# Fitting a minibinder to the Rickettsia protein A1I_04385

A lone tryptophan sits in a helix of UPF0235 protein A1I_04385, from Rickettsia bellii, flanked in the sequence by a glutamate and a glutamine. This protein was the target for a helical minibinder of 75 residues.

Target sequence: MKFFVYNPLLKTASLNIKVKAAAKSNDIKEFIIINDVLHLKLSIKAHAQQGKANEEIINFLAKEWQLLRSNLEITKGHTNSLKTILIKNIDEEYLNLILKPYIK

Starting binder sequence: SEKIKRRRRILLYILEYIYVSLKDKNVSPEIKELIKEYEEFKEKVNEDSEEDYEKLEEILERLKELAEEEERRRQ

In silico complex, binder last:
């Protein structure tokens, strides 16, 4: 079971997340299993409307993981709590290192 | 708290990744000095010391600034 799907030719990763909007604080929790797929749990202060949560997710993850905002994109689940993040221009080793603390 | 501890581990992982990628390369004297500072300091970091992690964050931010300046200077 994989924490993300990596394309070594494009140097991209697809990461599934589960988002709790309108939370007290922005936080990255742990990986959980939903329908046999790993999702990183995330809480975001923004409310889930008109893309505000999506913008805040991108800003928050870019800052936490020292990545460029332009290299992060939501590709699935724009209006759903279950989302897929595409991470561009990423080394697989770097992503493994920064995600390791969220693995129980 | 667990949130703070996770952020600190991520900081250490990022710094070590950068250190390994730069330590044997021909980089500016300013970057070499920061790499040496990190190399010496990382062995002394107290896991529970806020001050020690603030210093690590400072080193990371200085490395990012110098790397951006070096990139601009070349192109």
């Amino acid at each position: 079971m994989k924490f993300f799907v990596y394309n070594p030719l494009l140097k991209t990763a697809s990461l599934n997340i589960k988002v709790k909007a309108a939370a007290k604080s922005n936080d990255i929790k742990e990986f959980i299993i939903i329908n046999d797929v790993l999702h990183l749990k995330l809480s975001i202060k923004a409310h889930a409307q008109q893309g505000k949560a999506n913008e805040e997710i991108i800003n928050f993850l870019a800052k936490e993981w020292q990545l460029l905002r332009s290299n992060l994109e939501i590709t699935k689940g724009h209006t759903n709590s279950l989302k897929t993040i595409l991470i561009k221009n990423i080394d697989e080793e770097y992503l493994n290192l920064i995600l390791k603390p969220y693995i129980k | 708290s667990e949130k703070i501890k996770r952020r600190r581990r991520i900081l250490l992982y990022i710094l070590e990744y950068i250190y390994v990628s730069l330590k044997d390369k021909n980089v500016s004297p300013e970057i070499k000095e920061l790499i040496k500072e990190y190399e010496e300091f990382k062995e002394k970091v107290n896991e529970d010391s806020e001050e020690d992690y603030e210093k690590l964050e400072e080193i990371l931010e200085r490395l990012k600034e110098l790397a951006e300046e070096e990139e601009r200077r070349r192109q």

A script chose the replacements, making each on the best design so far, here called the template. Every structure, gain, loss and tie below was computed rather than measured.

## Design 1: Ile10 to Met

Per the model, changing Ile10 to Met in the binder's first helix moved binding neither up nor down to any real extent. The starting binder could not be placed on the target with confidence, and the longer, more flexible methionine did not change that. There were no reliable contacts to compare, and the starting sequence remained the template.

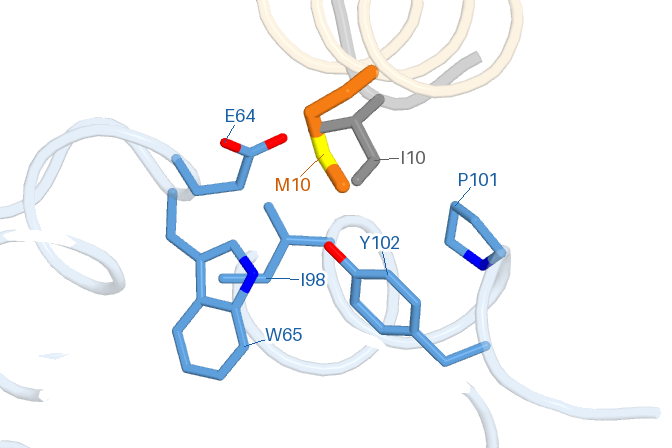
Binder Ile10 to Met, with the old side chain in gray, the new one in orange, and target Glu64, Trp65, Ile98, Pro101 and Tyr102 in blue. Each close-up shows one of several predicted models, with close polar atoms joined by dashes; the text follows the consensus of the predictions, so the two can differ.

## Design 2: Ile10 to Leu

The design carrying Ile10 to Leu outperformed the template in the prediction. The binder now took up a credible position, with Leu10 resting against the target's Glu64 and Ile98. Leucine has the same atoms as isoleucine but branches farther from the backbone and favors helices more, so either shape or helix stability may have helped. This design became the template.

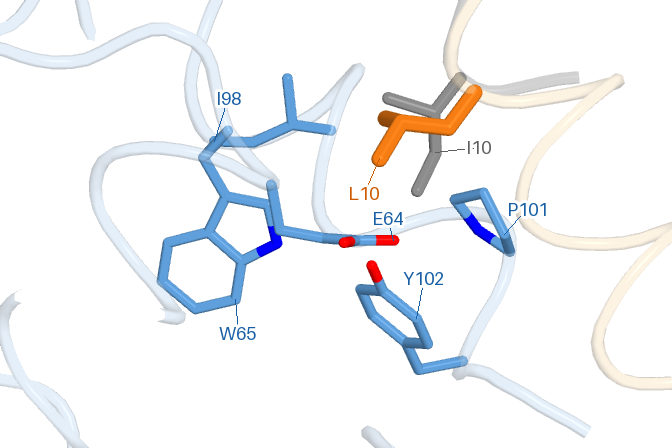
Binder Ile10 to Leu, with target Glu64, Trp65, Ile98, Pro101 and Tyr102.

## Design 3: Ile14 to Lys

Changing Ile14 to Lys was expected to weaken the complex. One turn along the binder helix from Leu10, Ile14 had nestled against the target's Tyr94 and Ile98. With lysine there, the binder no longer had a dependable placement. A charged group is costly to pull out of water, and these largely nonpolar neighbors probably offered little in return. Ile14 stayed.

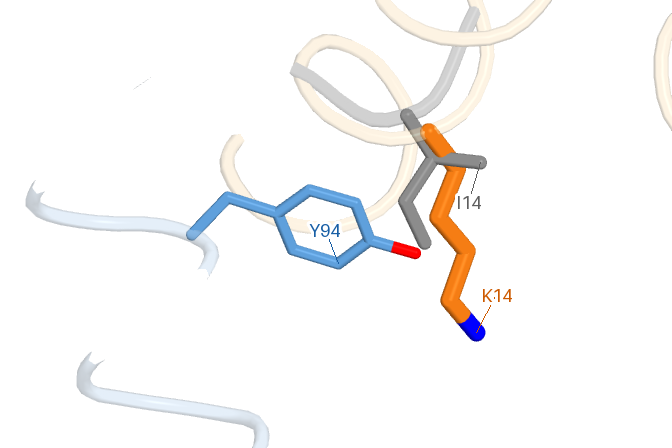
Binder Ile14 to Lys near target Tyr94, with the old binder laid onto the new pose.

## Design 4: Leu10 to Asp

What Leu10 to Asp did was sharply reduce predicted binding. The leucine's packing against target Glu64 and Ile98 gave way to an uncertain arrangement of the two chains. Aspartate would put a negative charge beside an acidic residue and a greasy one, a likely mismatch with both. The template kept Leu10.

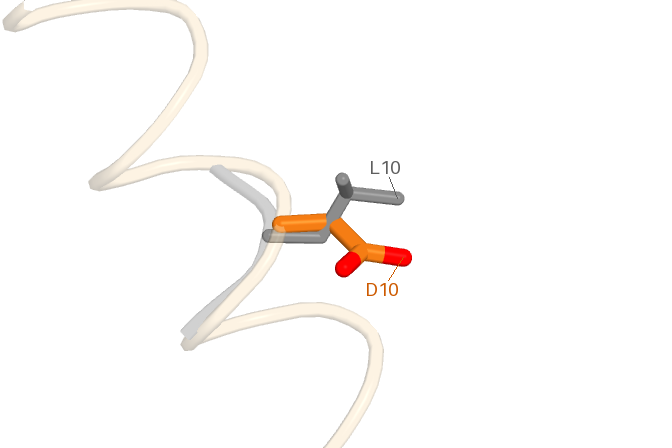
Binder Leu10 to Asp, with the old binder laid onto the new pose and no target residue close enough to draw.

## Design 5: Leu10 to Val

Modelled binding edged slightly upward after Leu10 to Val. Where leucine had touched target Glu64 and Ile98, the smaller valine lay against Pro101 and Tyr102. Contacts appeared elsewhere too: binder Lys3 formed a hydrogen bond to target Ser25, binder Arg9 met target Pro101, and binder Ile14 reached the target's tryptophan, Trp65.

A compact side chain may have let the helix settle a little differently. Valine branches next to the backbone just as the original isoleucine did, so branching alone could not explain the results here. Val10 was carried forward.

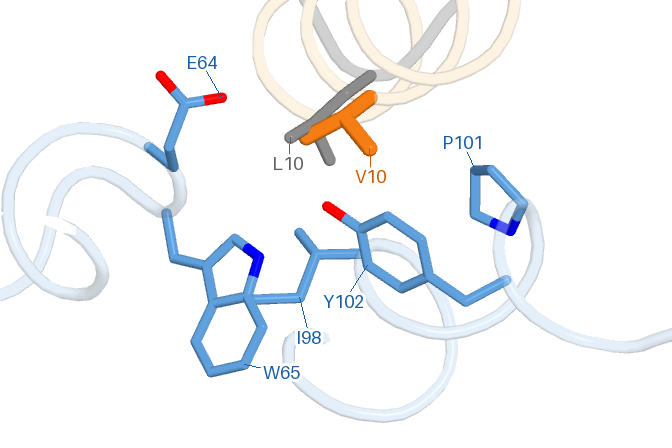
Binder Leu10 to Val, with target Glu64, Trp65, Ile98, Pro101 and Tyr102.

## Design 6: Arg6 to Leu

With Arg6 to Leu, the design fell far below the template in predicted binding. From the binder's first helix, Arg6 had formed a salt bridge with target Asp27, donated a hydrogen bond to the backbone of Ile28, and leaned on Lys29 and Tyr102. Leucine can supply neither the charge nor the hydrogen bond, which may be why no convincing complex emerged. The replacement was dropped.

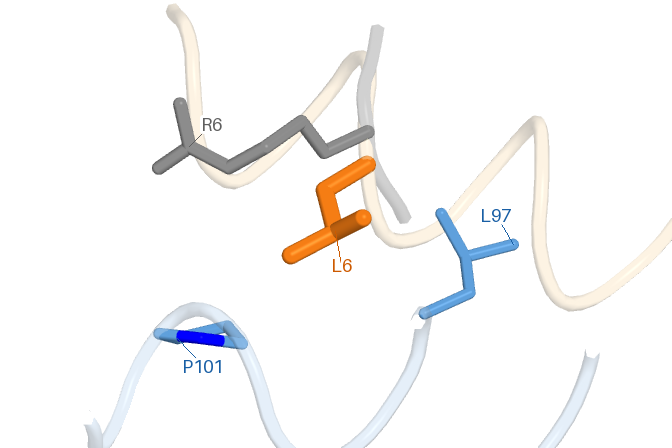
Binder Arg6 to Leu near target Leu97 and Pro101, with the old binder laid onto the new pose.

## Design 7: Arg6 to Ala

Arg6 to Ala was expected to weaken the complex greatly. Alanine removed the arginine's reach to the target strand at Asp27, Ile28 and Lys29, and the binder's position again became unreliable. Since both a small and a large nonpolar residue fared badly, the likelier cause was the missing arginine chemistry rather than crowding by leucine. Arg6 was retained.

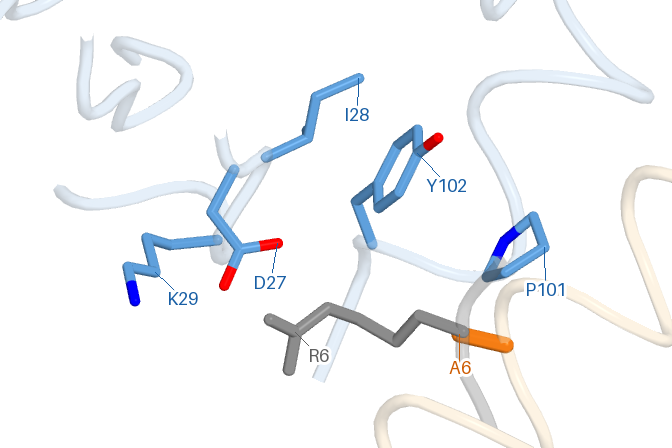
Binder Arg6 to Ala, with target Asp27, Ile28, Lys29, Pro101 and Tyr102.

## Design 8: Ile14 to Ser

The effect of Ile14 to Ser was a large drop in computed binding. In this template, binder Ile14 sat among target Trp65, Gln66, Tyr94 and Ile98, whereas the serine version could not be positioned with confidence. Small, polar serine and long, charged lysine had now both lost ground, suggesting that this patch called for hydrophobic bulk. The template was unchanged.

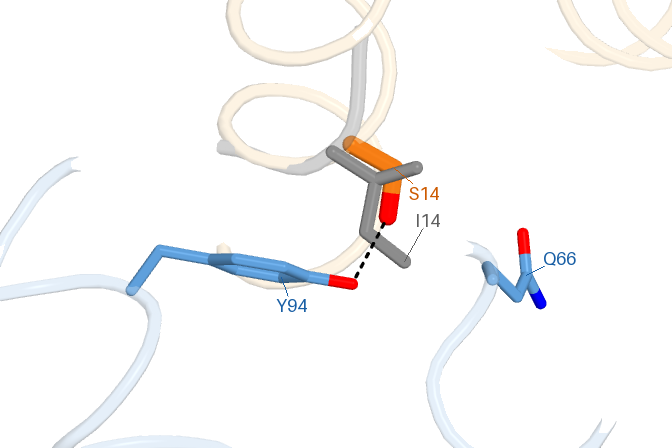
Binder Ile14 to Ser near target Gln66 and Tyr94, with the old binder laid onto the new pose.

## Design 9: Glu65 to Lys

According to the model, Glu65 to Lys nudged binding slightly upward. This position lay in the binder's third helix, and neither side chain kept up a contact with the target. Reversing a charge can alter a protein's overall electrostatics, but the contacts did not explain the gain. Lys65 joined the template.

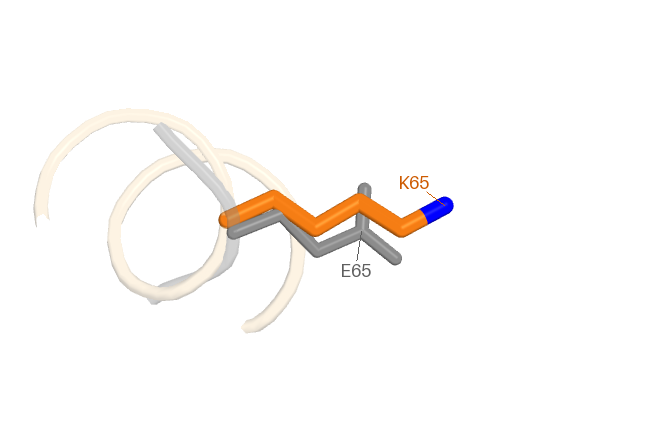
Binder Glu65 to Lys, with no target residue close enough to draw.

## Design 10: Glu43 to Asp

The design with Glu43 to Asp roughly matched the template in the prediction. The replacement shortened a side chain in the binder's second helix while keeping its charge, and neither version engaged the target consistently. Binder Arg6 picked up a contact with target Pro101, to no evident benefit. Glu43 stayed.

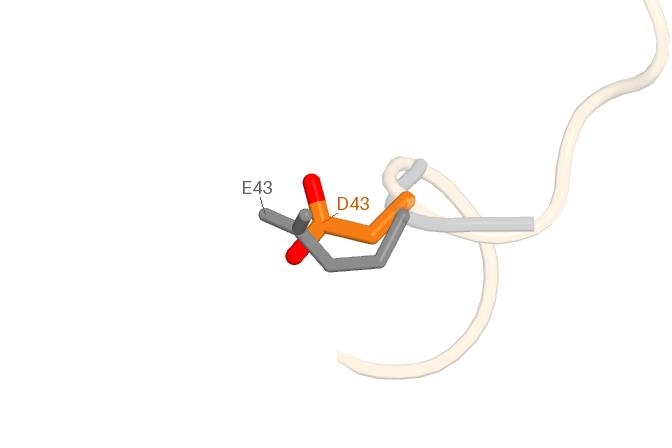
Binder Glu43 to Asp, with no target residue near enough to show.

## Design 11: Arg9 to Val

Arg9 to Val was expected to leave the complex about as strong as before. Both side chains touched target Pro101 from the binder's first helix, so that contact apparently needed no charge.

Elsewhere, binder Glu2 gained a salt bridge to target Lys104, while binder Arg6 lost its bridge to target Asp27 and came to rest on Pro101 and Tyr102. These shifts may have offset one another. The template kept Arg9.

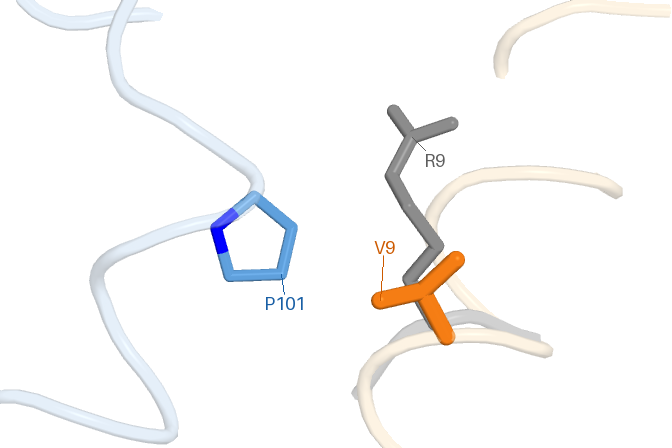
Binder Arg9 to Val, with target Pro101.

## Design 12: Lys3 to Arg

What Lys3 to Arg did, basically, was leave predicted binding as it was. Near the start of the binder's first helix, Lys3 had hydrogen-bonded to target Ser25 and the backbone of Asn26 while lying against Asp27. Arginine stayed against Asp27 and exchanged those hydrogen bonds for a salt bridge to it.

Binder Arg6 also added a hydrogen bond to the backbone of target Lys29 and contacts with Pro101 and Tyr102. The trade appeared even, and Lys3 remained.

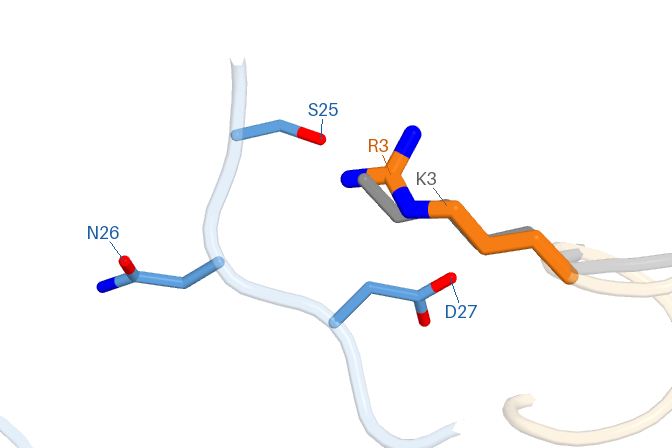
Binder Lys3 to Arg, with target Ser25, Asn26 and Asp27.

## Design 13: Lys3 to Tyr

Per the model, binding moved downward after Lys3 to Tyr. Tyrosine still touched target Asp27, but made no polar contact to replace the bonds to Ser25 and Asn26. Binder Arg6 gained the same contacts as in the previous design but lost its salt bridge to Asp27, and binder Tyr13 parted from target Leu97.

That salt bridge had also vanished with Arg9 to Val at no net cost, so the combined losses were a more plausible cause than the bridge alone. The replacement was discarded.

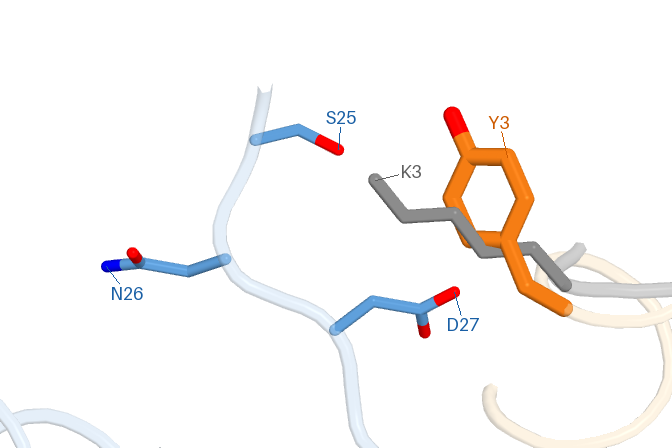
Binder Lys3 to Tyr, with target Ser25, Asn26 and Asp27.

## Design 14: Tyr13 to Asn

With Tyr13 to Asn, the design surpassed the template in predicted binding. The tyrosine, on the binder's first helix, had lain across target Leu97 and Pro101. Asparagine gave up Pro101, stayed against Leu97 and added a hydrogen bond to that residue's backbone. A short amide able to reach the main chain seemingly suited this spot better than a bulky ring. Asn13 entered the template.

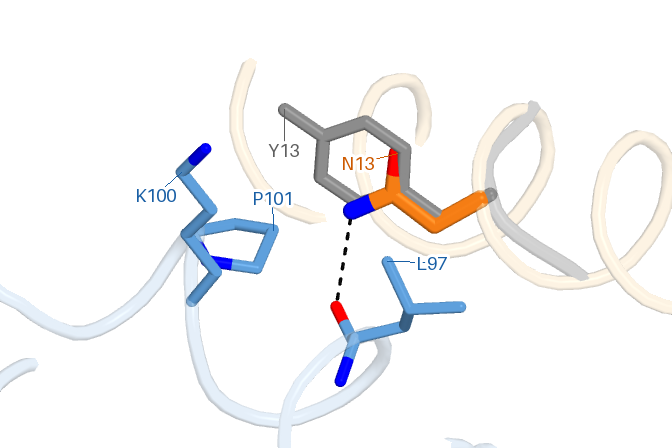
Binder Tyr13 to Asn, with target Leu97, Lys100 and Pro101.

## Design 15: Lys3 to His

Lys3 to His was expected to leave the strength of the complex essentially unchanged. Histidine lost the lysine's hydrogen bonds to target Ser25 and Asn26, but stayed against Asp27 and hydrogen-bonded to it. Binder Arg6 again gained contacts with the target's Lys29 backbone, Pro101 and Tyr102. Like arginine and unlike tyrosine, histidine kept a polar link to this stretch of the target, which may account for the tie. Lys3 was kept.

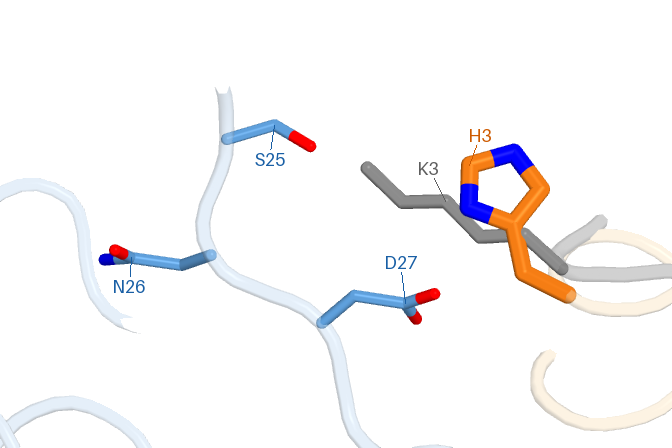
Binder Lys3 to His, with target Ser25, Asn26 and Asp27.

## The final binder: Ile10 to Val, Tyr13 to Asn and Glu65 to Lys

Design 14 was the best overall, combining Val10, reached by way of leucine, with Asn13 and Lys65. Its predicted binding was far better than that of the starting binder, although confidence in the modelled interface was only moderate.

Final binder sequence: SEKIKRRRRVLLNILEYIYVSLKDKNVSPEIKELIKEYEEFKEKVNEDSEEDYEKLEEILERLKKLAEEEERRRQ

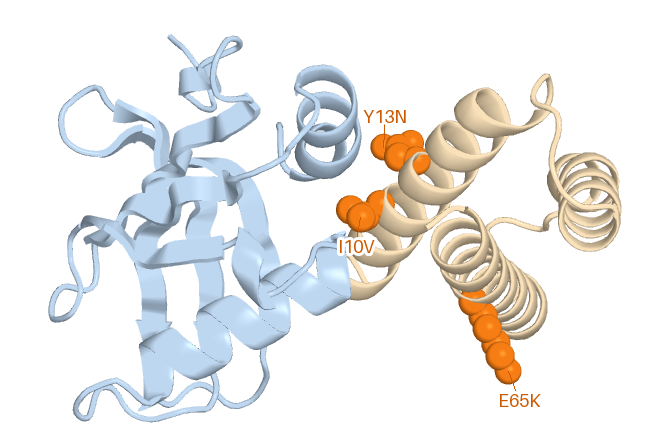
The final complex, with the target in pale blue, the binder in pale orange, and side chains that differ from the start as orange spheres.

## What this target wants from a binder

The predictions favored an interface carried mainly by the binder's first helix, with hydrophobic side chains in the middle. Position 14 suited isoleucine, set against target Trp65, Gln66, Tyr94 and Ile98. Position 10 did best with a compact valine beside target Pro101 and Tyr102, with leucine close behind. Isoleucine and methionine did less well there, so fit seemed to matter along with greasiness.

Around that core, the predictions favored polar links: arginine at binder position 6 for the target strand from Asp27 to Lys29, and asparagine at 13 for the backbone of target Leu97. Binder position 3 accepted lysine, arginine or histidine, each bonding to the target between Ser25 and Asp27. Position 9 tolerated valine as well as arginine, and lysine at 65 brought a small, unexplained gain.

The final model also paired binder Arg7 with target Glu64, binder Tyr17 with target Asp91, Glu93, Tyr94 and Leu97, and binder Leu60 and Lys64 with target Gln66, though no replacement tested their importance. The choices to avoid, by these predictions, were aspartate at binder position 10, lysine or serine at 14, tyrosine at 3, and a nonpolar residue in place of Arg6.